# Design review: a nanobody against an Mrr-like domain protein

The target was the bacterial Restriction system protein Mrr-like N-terminal domain-containing protein.

Target sequence: MTIPDYQTLMLPVLAIAAEGETRVPLVADKIANMVGLTEEEREQMLPSGKQRLLHNRIHWAKFYMTKAGLIKSPKRGLFIATDAGRTLLAKQPTSIDVELLKSYPTFVEFYGAASSGALSIETP

Starting nanobody (VHH), numbered sequentially along the chain: QLQLVESGGGLVQAGGSMRLSCAASGSPNYLGDGWHRQAPGKQRELVAAIIVDVTNYDDSVKGRFTISRDNTKNTVYLQMNSLKVEDTAVYYCARRVLTSRIYAYWGQGTQVTVSS

Predicted starting complex, target first:
């Protein structure tokens, strides 16, 4: 079984952040438990060997949704869903992806800059 | 291979209650569960969903229906209270897995008939 890509992770990450203030390691544990990831899958690393793949992909999901205004970070290392994030969840989306995020003006501004190379951003 | 089996449907009088169950076997990774319904001549519609621990309801059932999940039994429930004739439909449970952007698995459905 493969670790879900960062777009697939957007919806569960937002749902967990809508329950209350959270951190990436807590989100990773909850998602891993919910879906029954094996110990091997939980410990799968980026090619660099410096970060777990699941944690990295959750960070990217959180980052993109922050740029869309769906998540905010009240303190370093903490995040929570915004009112916009809770409003999106109430619409019962089957998925959240980059195409959906393009409906948010702040995301479009960020994404245009990233596509032009104005920001040094690598997607997972 | 994942299979979803609904149970608990049948005939009930308006104002009554009914609880639907959906047992999953051979479960792959999952993201969330949903109950859908299809009345005669109508399109199938999402009634209630649970993603992780977050529940969402269609406005027509909010306050009357409750979706819940028992992880130890790999079972999702729909508690239906204050039933109305317009709730008459075939009810389907569906499961979204991690690798799919849509509900990938569906039960065969259970009939709920609400009589006045």
């Amino acid at each position: 079984m493969t670790i879900p890509d960062y777009q697939t992770l957007m919806l569960p990450v937002l749902a967990i952040a809508a329950e209350g203030e959270t951190r990436v390691p807590l989100v990773a544990d909850k998602i891993a438990n919910m879906v029954g990831l094996t110990e091997e899958e939980r410990e799968q690393m980026l090619p660099s060997g410096k970060q777990r793949l699941l944690h990295n992909r959750i960070h990217w999901a959180k980052f993109y949704m922050t740029k869309a205004g769906l998540i905010k970070s009240p303190k370093r290392g903490l995040f929570i869903a915004t009112d916009a994030g809770r409003t999106l969840l109430a619409k019962q989306p089957t998925s959240i992806d980059v195409e959906l995020l393009k409906s948010y003006p702040t995301f479009v501004e960020f994404y245009g800059a990233a596509s032009s190379g104005a920001l040094s951003i690598e997607t997972p | 291979q994942l299979q979803l089996v609904e149970s608990g449907g049948g005939l009930v009088q308006a104002g009554g209650s009914m609880r639907l169950s959906c047992a999953a076997s051979g479960s792959p990774n999952y993201l969330g569960d949903g109950w859908h319904r299809q009345a005669p001549g109508k399109q199938r519609e999402l009634v209630a969903a649970i993603i992780v621990d977050v529940t969402n309801y269609d406005d027509s059932v909010k306050g009357r229906f409750t979706i819940s999940r028992d992880n130890t039994k790999n079972t999702v429930y729909l508690q239906m209270n204050s039933l109305k004739v317009e709730d008459t439909a075939v009810y389907y449970c569906a499961r979204r897995v991690l690798t799919s952007r849509i509900y990938a698995y569906w039960g065969q459905g259970t009939q709920v008939t609400v009589s006045s």

All structures and outcomes described here are a model's predictions and have not been verified by experiment.

## 1. Position 57

Changing Y to F at position 57, in the binder's CDR2, left computed binding about the same. Y57 had made a backbone hydrogen bond with target Q92, which F57 only grazed. New contacts with target L11 and E19 may have compensated, although binder Y30 also lost target M34. The starting sequence remained the working design.

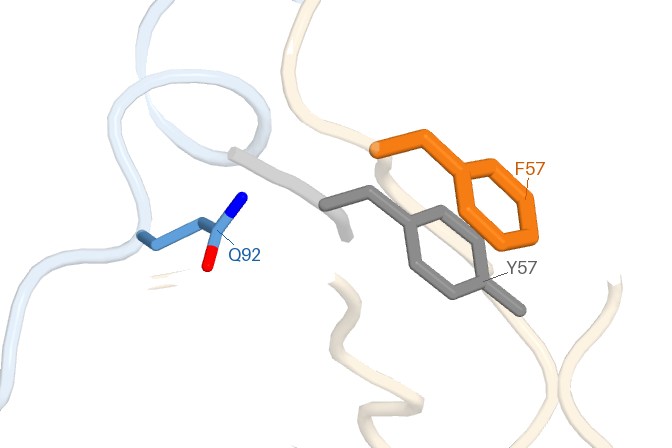
Y to F at position 57 beside target Q92, with the old side chain gray, the new one orange and the target residue blue. Each close-up shows one of several predicted models, with close polar atoms joined by dashes; a bond that most other predictions lack is treated as absent in the text.

## 2. Position 101

With R to Q at position 101, in CDR3, the modelled interaction was essentially unchanged. R101 had formed a salt bridge with target D97, whereas the neutral Q101 found no lasting partner. The bridge therefore seemed to contribute little, as is common for exposed charge pairs. The change was not kept.

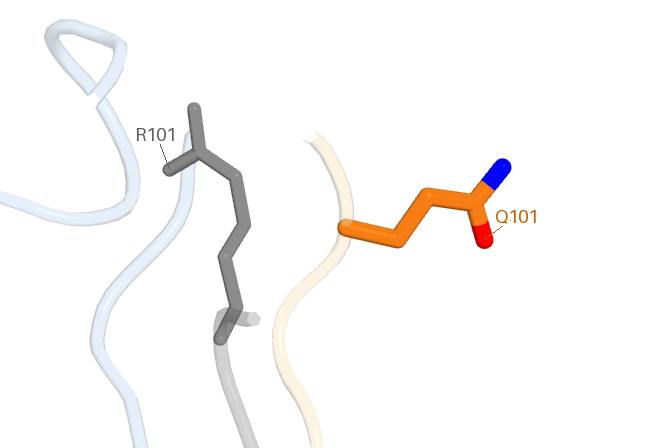
R to Q at position 101, with the old binder laid onto the new pose.

## 3. Positions 31 and 103

A variant with L to I at position 31 and Y to F at position 103 was predicted to bind worse and was dropped. L31 in CDR1 had rested against target P12, and Y103 in CDR3 against target T94. The variant could not be placed reliably, so contacts did not reveal whether the altered branching or the missing hydroxyl mattered.

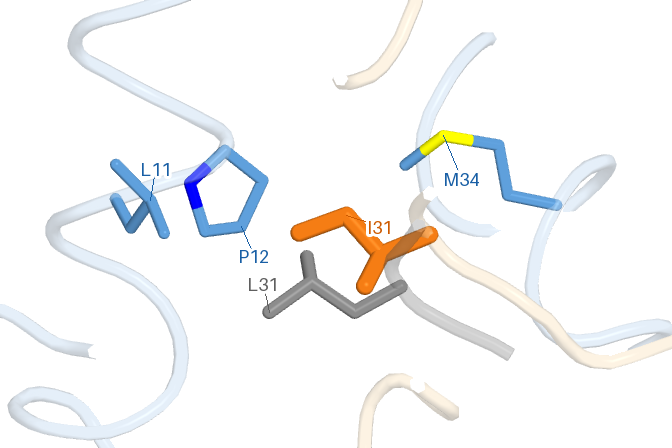
L to I at position 31, with target L11, P12 and M34.

## 4. Position 52

After V to I at position 52, in CDR2, computed binding went down. V52 had nestled among target P12, K30 and M34, while the variant had no dependable binding position. The site may have had too little room for an extra carbon, and the working design kept V52.

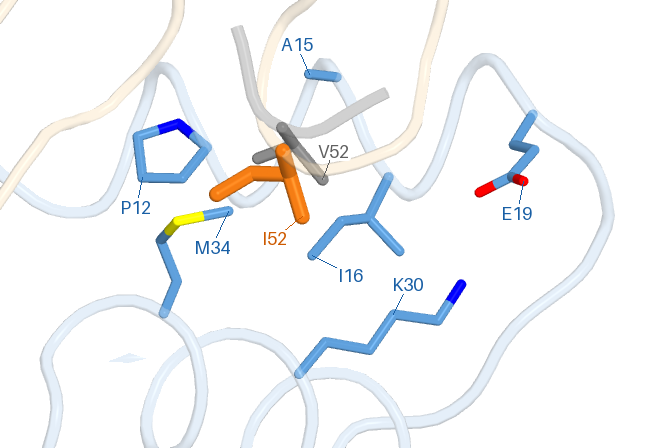
V to I at position 52, with target P12, A15, I16, E19, K30 and M34.

## 5. Positions 30 and 103

Pairing Y to F at position 30 with Y to W at position 103 weakened the modelled interaction. Binder Y30 had lain against target M34, and Y103 against target T94. Both replacements were still aromatic, yet the arrangement of the complex became uncertain. Their effects could not be separated, and neither was kept.

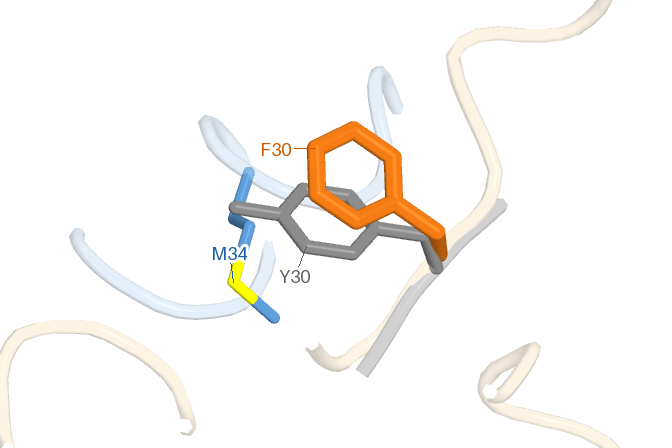
Y to F at position 30, with target M34.

## 6. Positions 28 and 96

This trial combined P to I at position 28 with R to P at position 96, and computed binding fell. P28 in CDR1 had no regular target contact, while R96 in CDR3 had hydrogen-bonded to the backbone of target T94. No reliable complex emerged. Removing one proline and adding another may have disturbed either loop, and both changes were discarded.

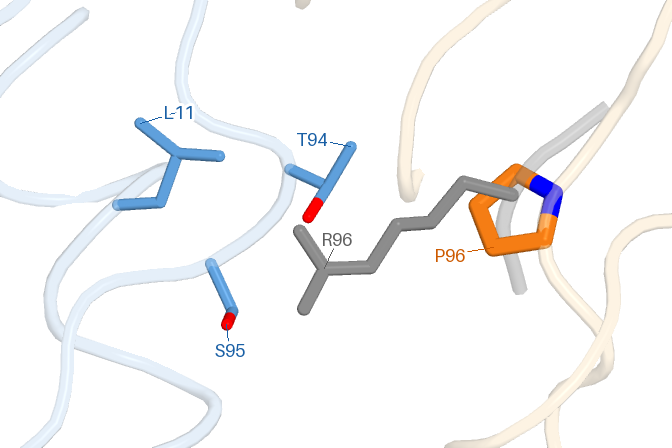
R to P at position 96, laid onto the earlier pose, with target L11, T94 and S95.

## 7. Positions 96 and 100

With R to L at position 96 and S to R at position 100, the nanobody was predicted to bind far better. L96 replaced the hydrogen bond to the backbone of target T94 with packing against that residue. R100 reached target T2, where the short S100 had made no steady contact.

Elsewhere, binder A49, N56 and I102 gained contacts with target Q92, A90 and T8, respectively, while some contacts, including those with target M1 and K30, were lost. Leucine plausibly suited the methyl group of target T94, and arginine offered reach, but neither change could be credited alone. Both entered the working design.

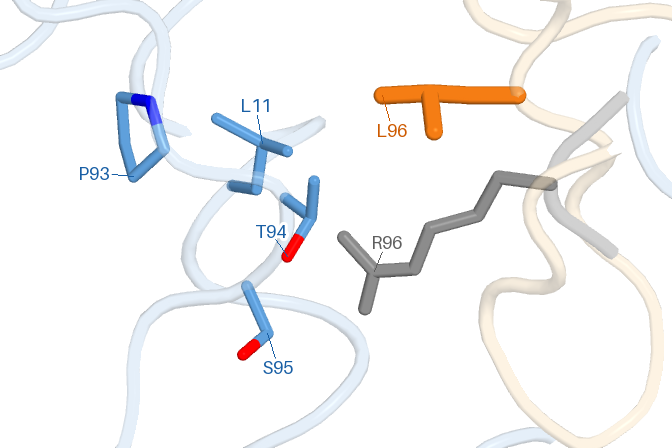
R to L at position 96, with target L11, P93, T94 and S95.

## 8. Position 100

Changing R to V at position 100 made the modelled interaction far weaker. R100 had leaned on target T2 in the N-terminal loop, and with V100 the binder had no well-defined placement. A short, branched side chain probably could not span that distance. R100 stayed.

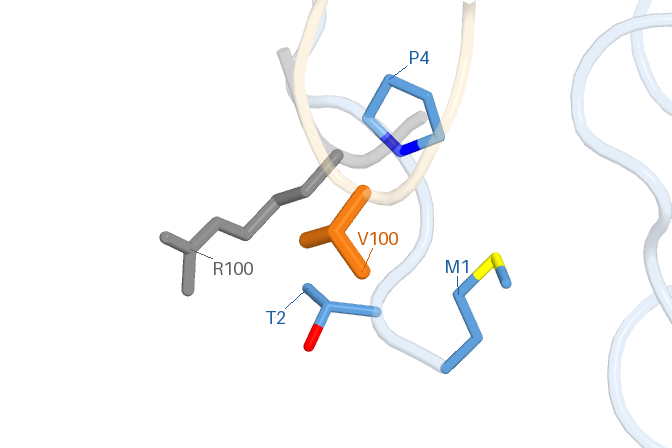
R to V at position 100, laid onto the earlier pose, with target M1, T2 and P4.

## 9. Positions 56 and 98

After N to W at position 56 and L to Y at position 98, computed binding dropped sharply. Binder N56 had touched target A90 and Q92, with a backbone hydrogen bond to the latter. L98 had occupied the nonpolar patch of target P4, P12 and V35. The variant's placement was uncertain, but either larger ring may have crowded its site. Neither was adopted.

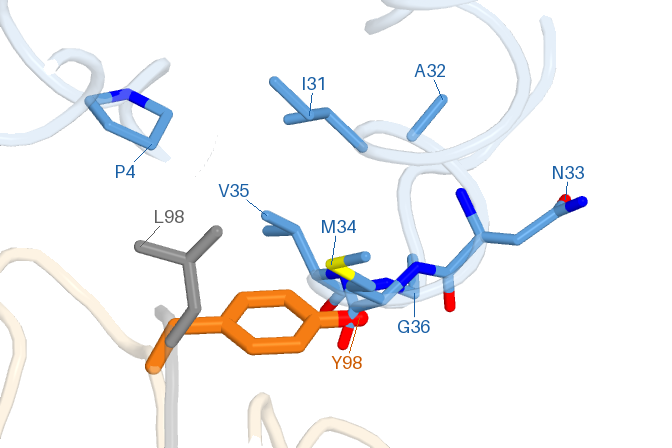
L to Y at position 98, laid onto the earlier pose, with target P4 and I31 through G36.

## 10. Position 102

The variant with I to W at position 102 was predicted to bind far worse and was set aside. I102 had sat against target T8 and L11. W102 touched target T8 and P12 and added a hydrogen bond to the T8 backbone. However, binder L98 lost target P4, R100 lost target T2, and N56 lost its packing against target Q92. The bulky indole seemed to make its contacts at the expense of others.

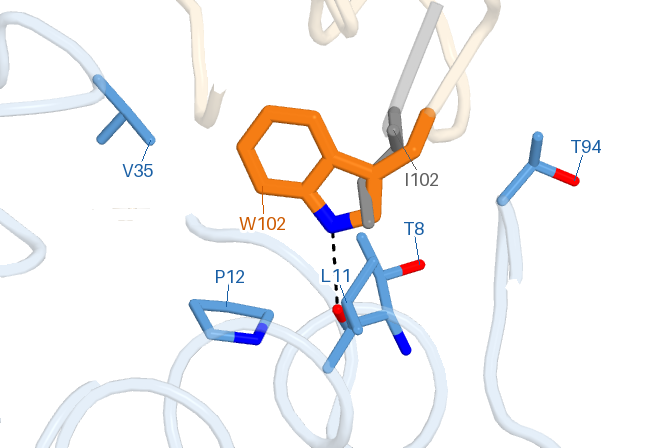
I to W at position 102, with target T8, L11, P12, V35 and T94.

## 11. Positions 96 and 101

Together, L to R at position 96 and R to S at position 101 greatly weakened the modelled interaction. R96 recovered its hydrogen bond to the backbone of target T94, and S101 lacked the faint contact of R101 with target T8. The binder shifted, taking A49 off target Q92 and N56 off target A90. R100 was still present and so appeared insufficient by itself, but the loss could not be assigned to either change. Both were dropped.

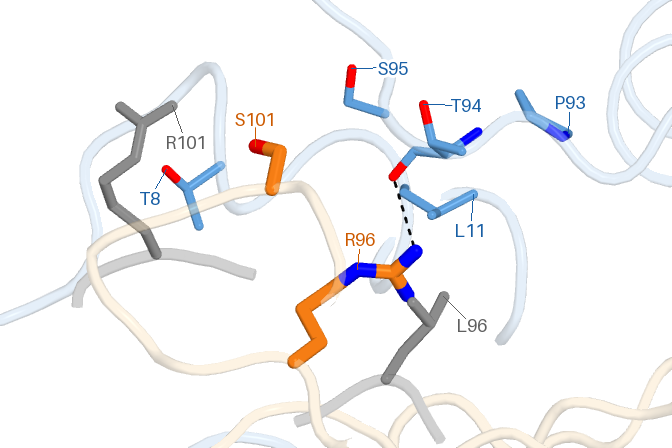
L to R at position 96 and R to S at position 101, with target T8, L11, P93, T94 and S95.

## 12. Position 100

With R to E at position 100, computed binding went far down. The contact with target T2 gave way to a complex that could not be modelled with confidence. Glutamate is fairly long and polar, which suggested that arginine's positive charge or its full length mattered. The working design retained R100.

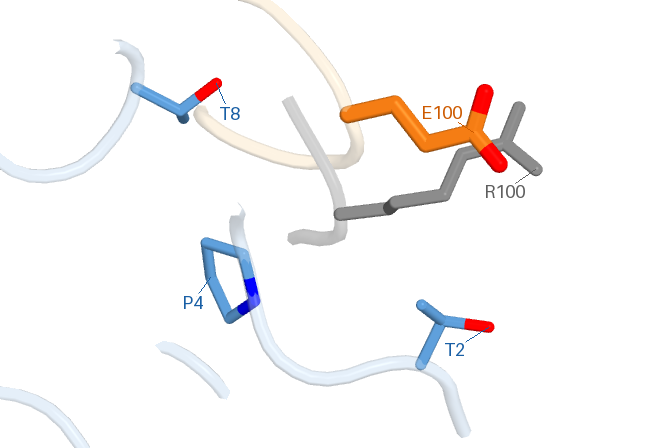
R to E at position 100, laid onto the earlier pose, with target T2, P4 and T8.

## 13. Position 104

Changing A to L at position 104, in CDR3, left the modelled interaction about as strong as before. A104 had made no consistent target contact, and L104 merely brushed target T94. There appeared to be room for a larger side chain but little reward for this nonpolar one, which was not carried forward.

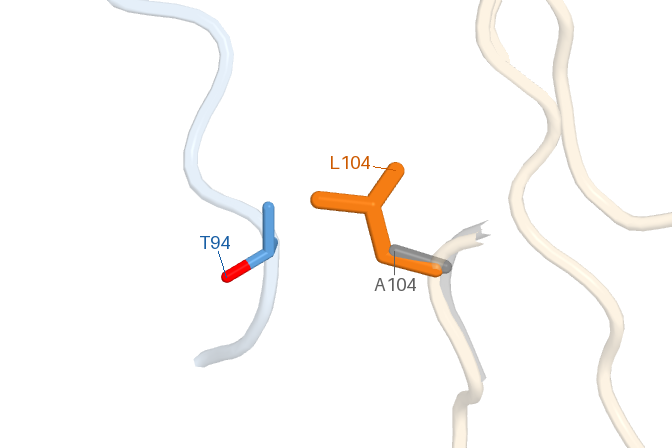
A to L at position 104, with target T94.

## 14. Position 102

After I to V at position 102, computed binding held roughly steady. The shorter V102 gave up the contacts with target T8 and L11. Elsewhere, binder L31 gained target M34 and V35, while V52 traded target M34 for P12 and other contacts lapsed. This rearrangement may have made the packing of I102 dispensable. The working design was unchanged.

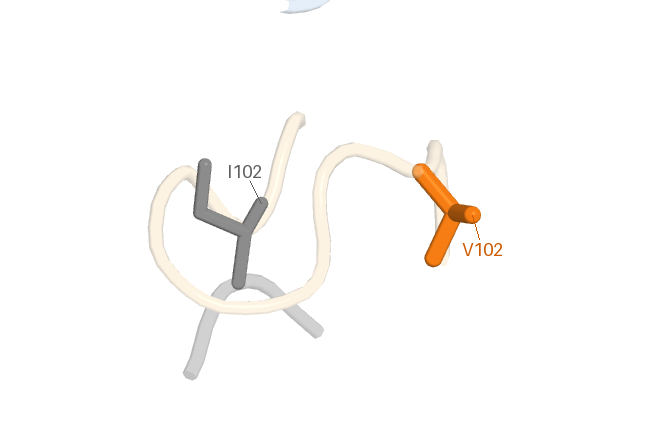
I to V at position 102, with the old binder laid onto the new pose.

## 15. Positions 101 and 102

A nanobody carrying R to S at position 101 and I to D at position 102 was predicted to bind far worse and was not kept. Neither new residue held on to the target around T8 and L11, and the binder shifted. Aspartate would be a poor partner for the nonpolar target L11. However, the contacts gained and lost elsewhere matched trial 11, which also carried S101, so that change may have contributed.

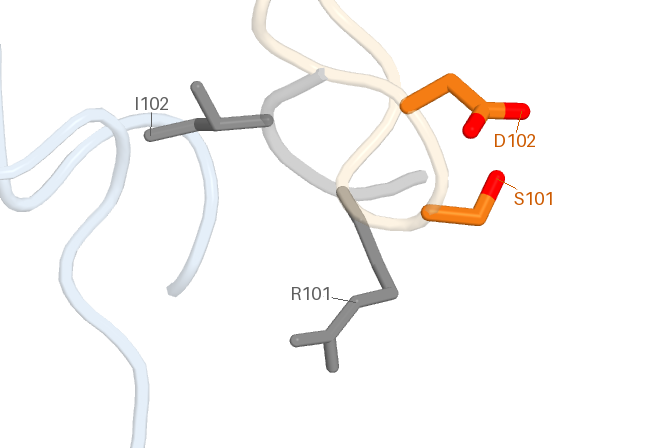
R to S at position 101 and I to D at position 102, with the old binder laid onto the new pose.

## 16. Positions 100 and 102

Combining R to S at position 100 with I to P at position 102 left the modelled interaction much weaker. The old residues had contacted target T2, T8 and L11, and the variant gave no trustworthy geometry. Serine's short reach, proline's constraint on the CDR3 backbone, or both could have been responsible. The pair was discarded.

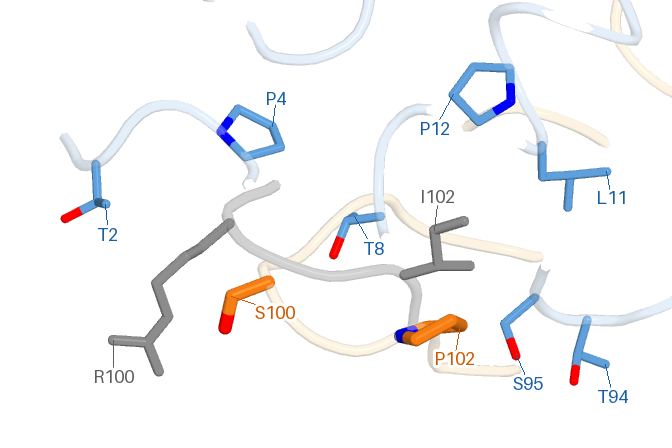
R to S at position 100 and I to P at position 102, laid onto the earlier pose, with target residues including T2, T8 and L11.

## 17. Position 100

Changing R to A at position 100 sent computed binding steeply down, so R100 stayed. Where arginine had reached target T2, alanine left the binder without a clear placement. Because alanine adds neither branching nor negative charge, the loss of arginine itself was the simplest explanation for this result and those with valine and glutamate.

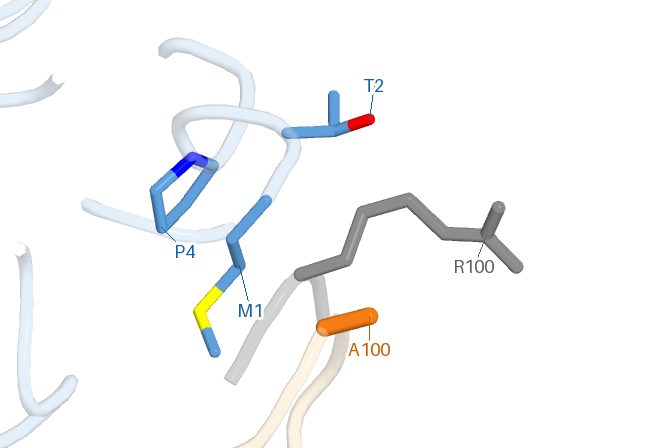
R to A at position 100, laid onto the earlier pose, with target M1, T2 and P4.

## 18. Position 104

With A to R at position 104, the nanobody was predicted to bind better, and the change joined the working design. Unlike A104, R104 lay against target T94, while binder L96 lost its contact there. Since leucine at 104 had made little difference, arginine's longer reach or polar tip probably suited this target loop better than bulk alone.

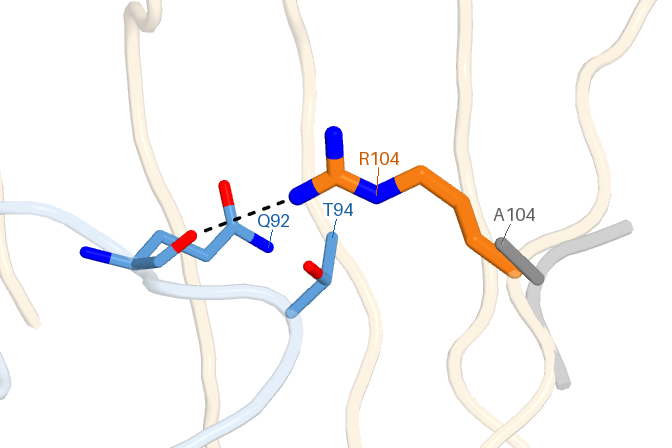
A to R at position 104, with target Q92 and T94.

## The final design

The best design carried R to L at position 96, S to R at position 100 and A to R at position 104. It was predicted to bind far better than the start, and its interface was modelled with confidence.

Final sequence: QLQLVESGGGLVQAGGSMRLSCAASGSPNYLGDGWHRQAPGKQRELVAAIIVDVTNYDDSVKGRFTISRDNTKNTVYLQMNSLKVEDTAVYYCARLVLTRRIYRYWGQGTQVTVSS

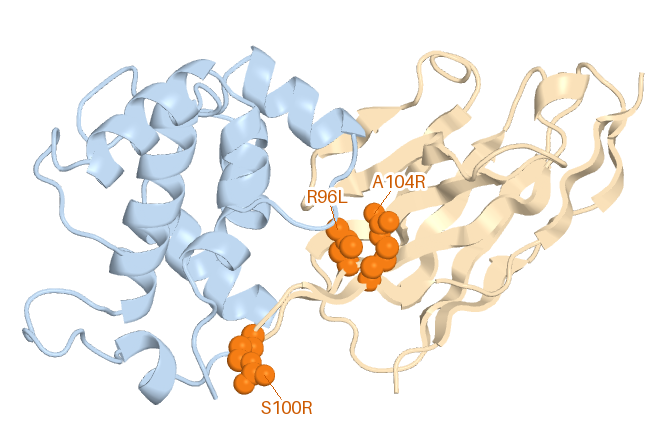
The whole final complex, with the target pale blue, the binder pale orange and the side chains that differ from the start as orange spheres.

## What this target wants from a binder

The predictions favored a nonpolar center flanked by long CDR3 side chains. Binder L31, V52, L98 and I102 covered the surface around target L11, P12, A15, M34 and V35. Binder R100 reached target T2 and R104 met target T94, while binder L46, A49 and N56 lay along target A90 and Q92.

The clearest preferences were for arginine at binder position 100, over alanine, valine or glutamate, and at 104, over alanine or leucine. Leucine appeared preferable at 96, although it was never tested alone and had no steady target contact in the end. Position 52 favored valine over isoleucine, and 102 accepted either.

The predictions argued against replacing binder R100 or putting tryptophan at 102. With less certainty, because the changes came in pairs, they also disfavored large aromatics at 56 and 98, proline at 96 or 102, serine at 101, aspartate at 102, and even the conservative changes tried at 30, 31 and 103.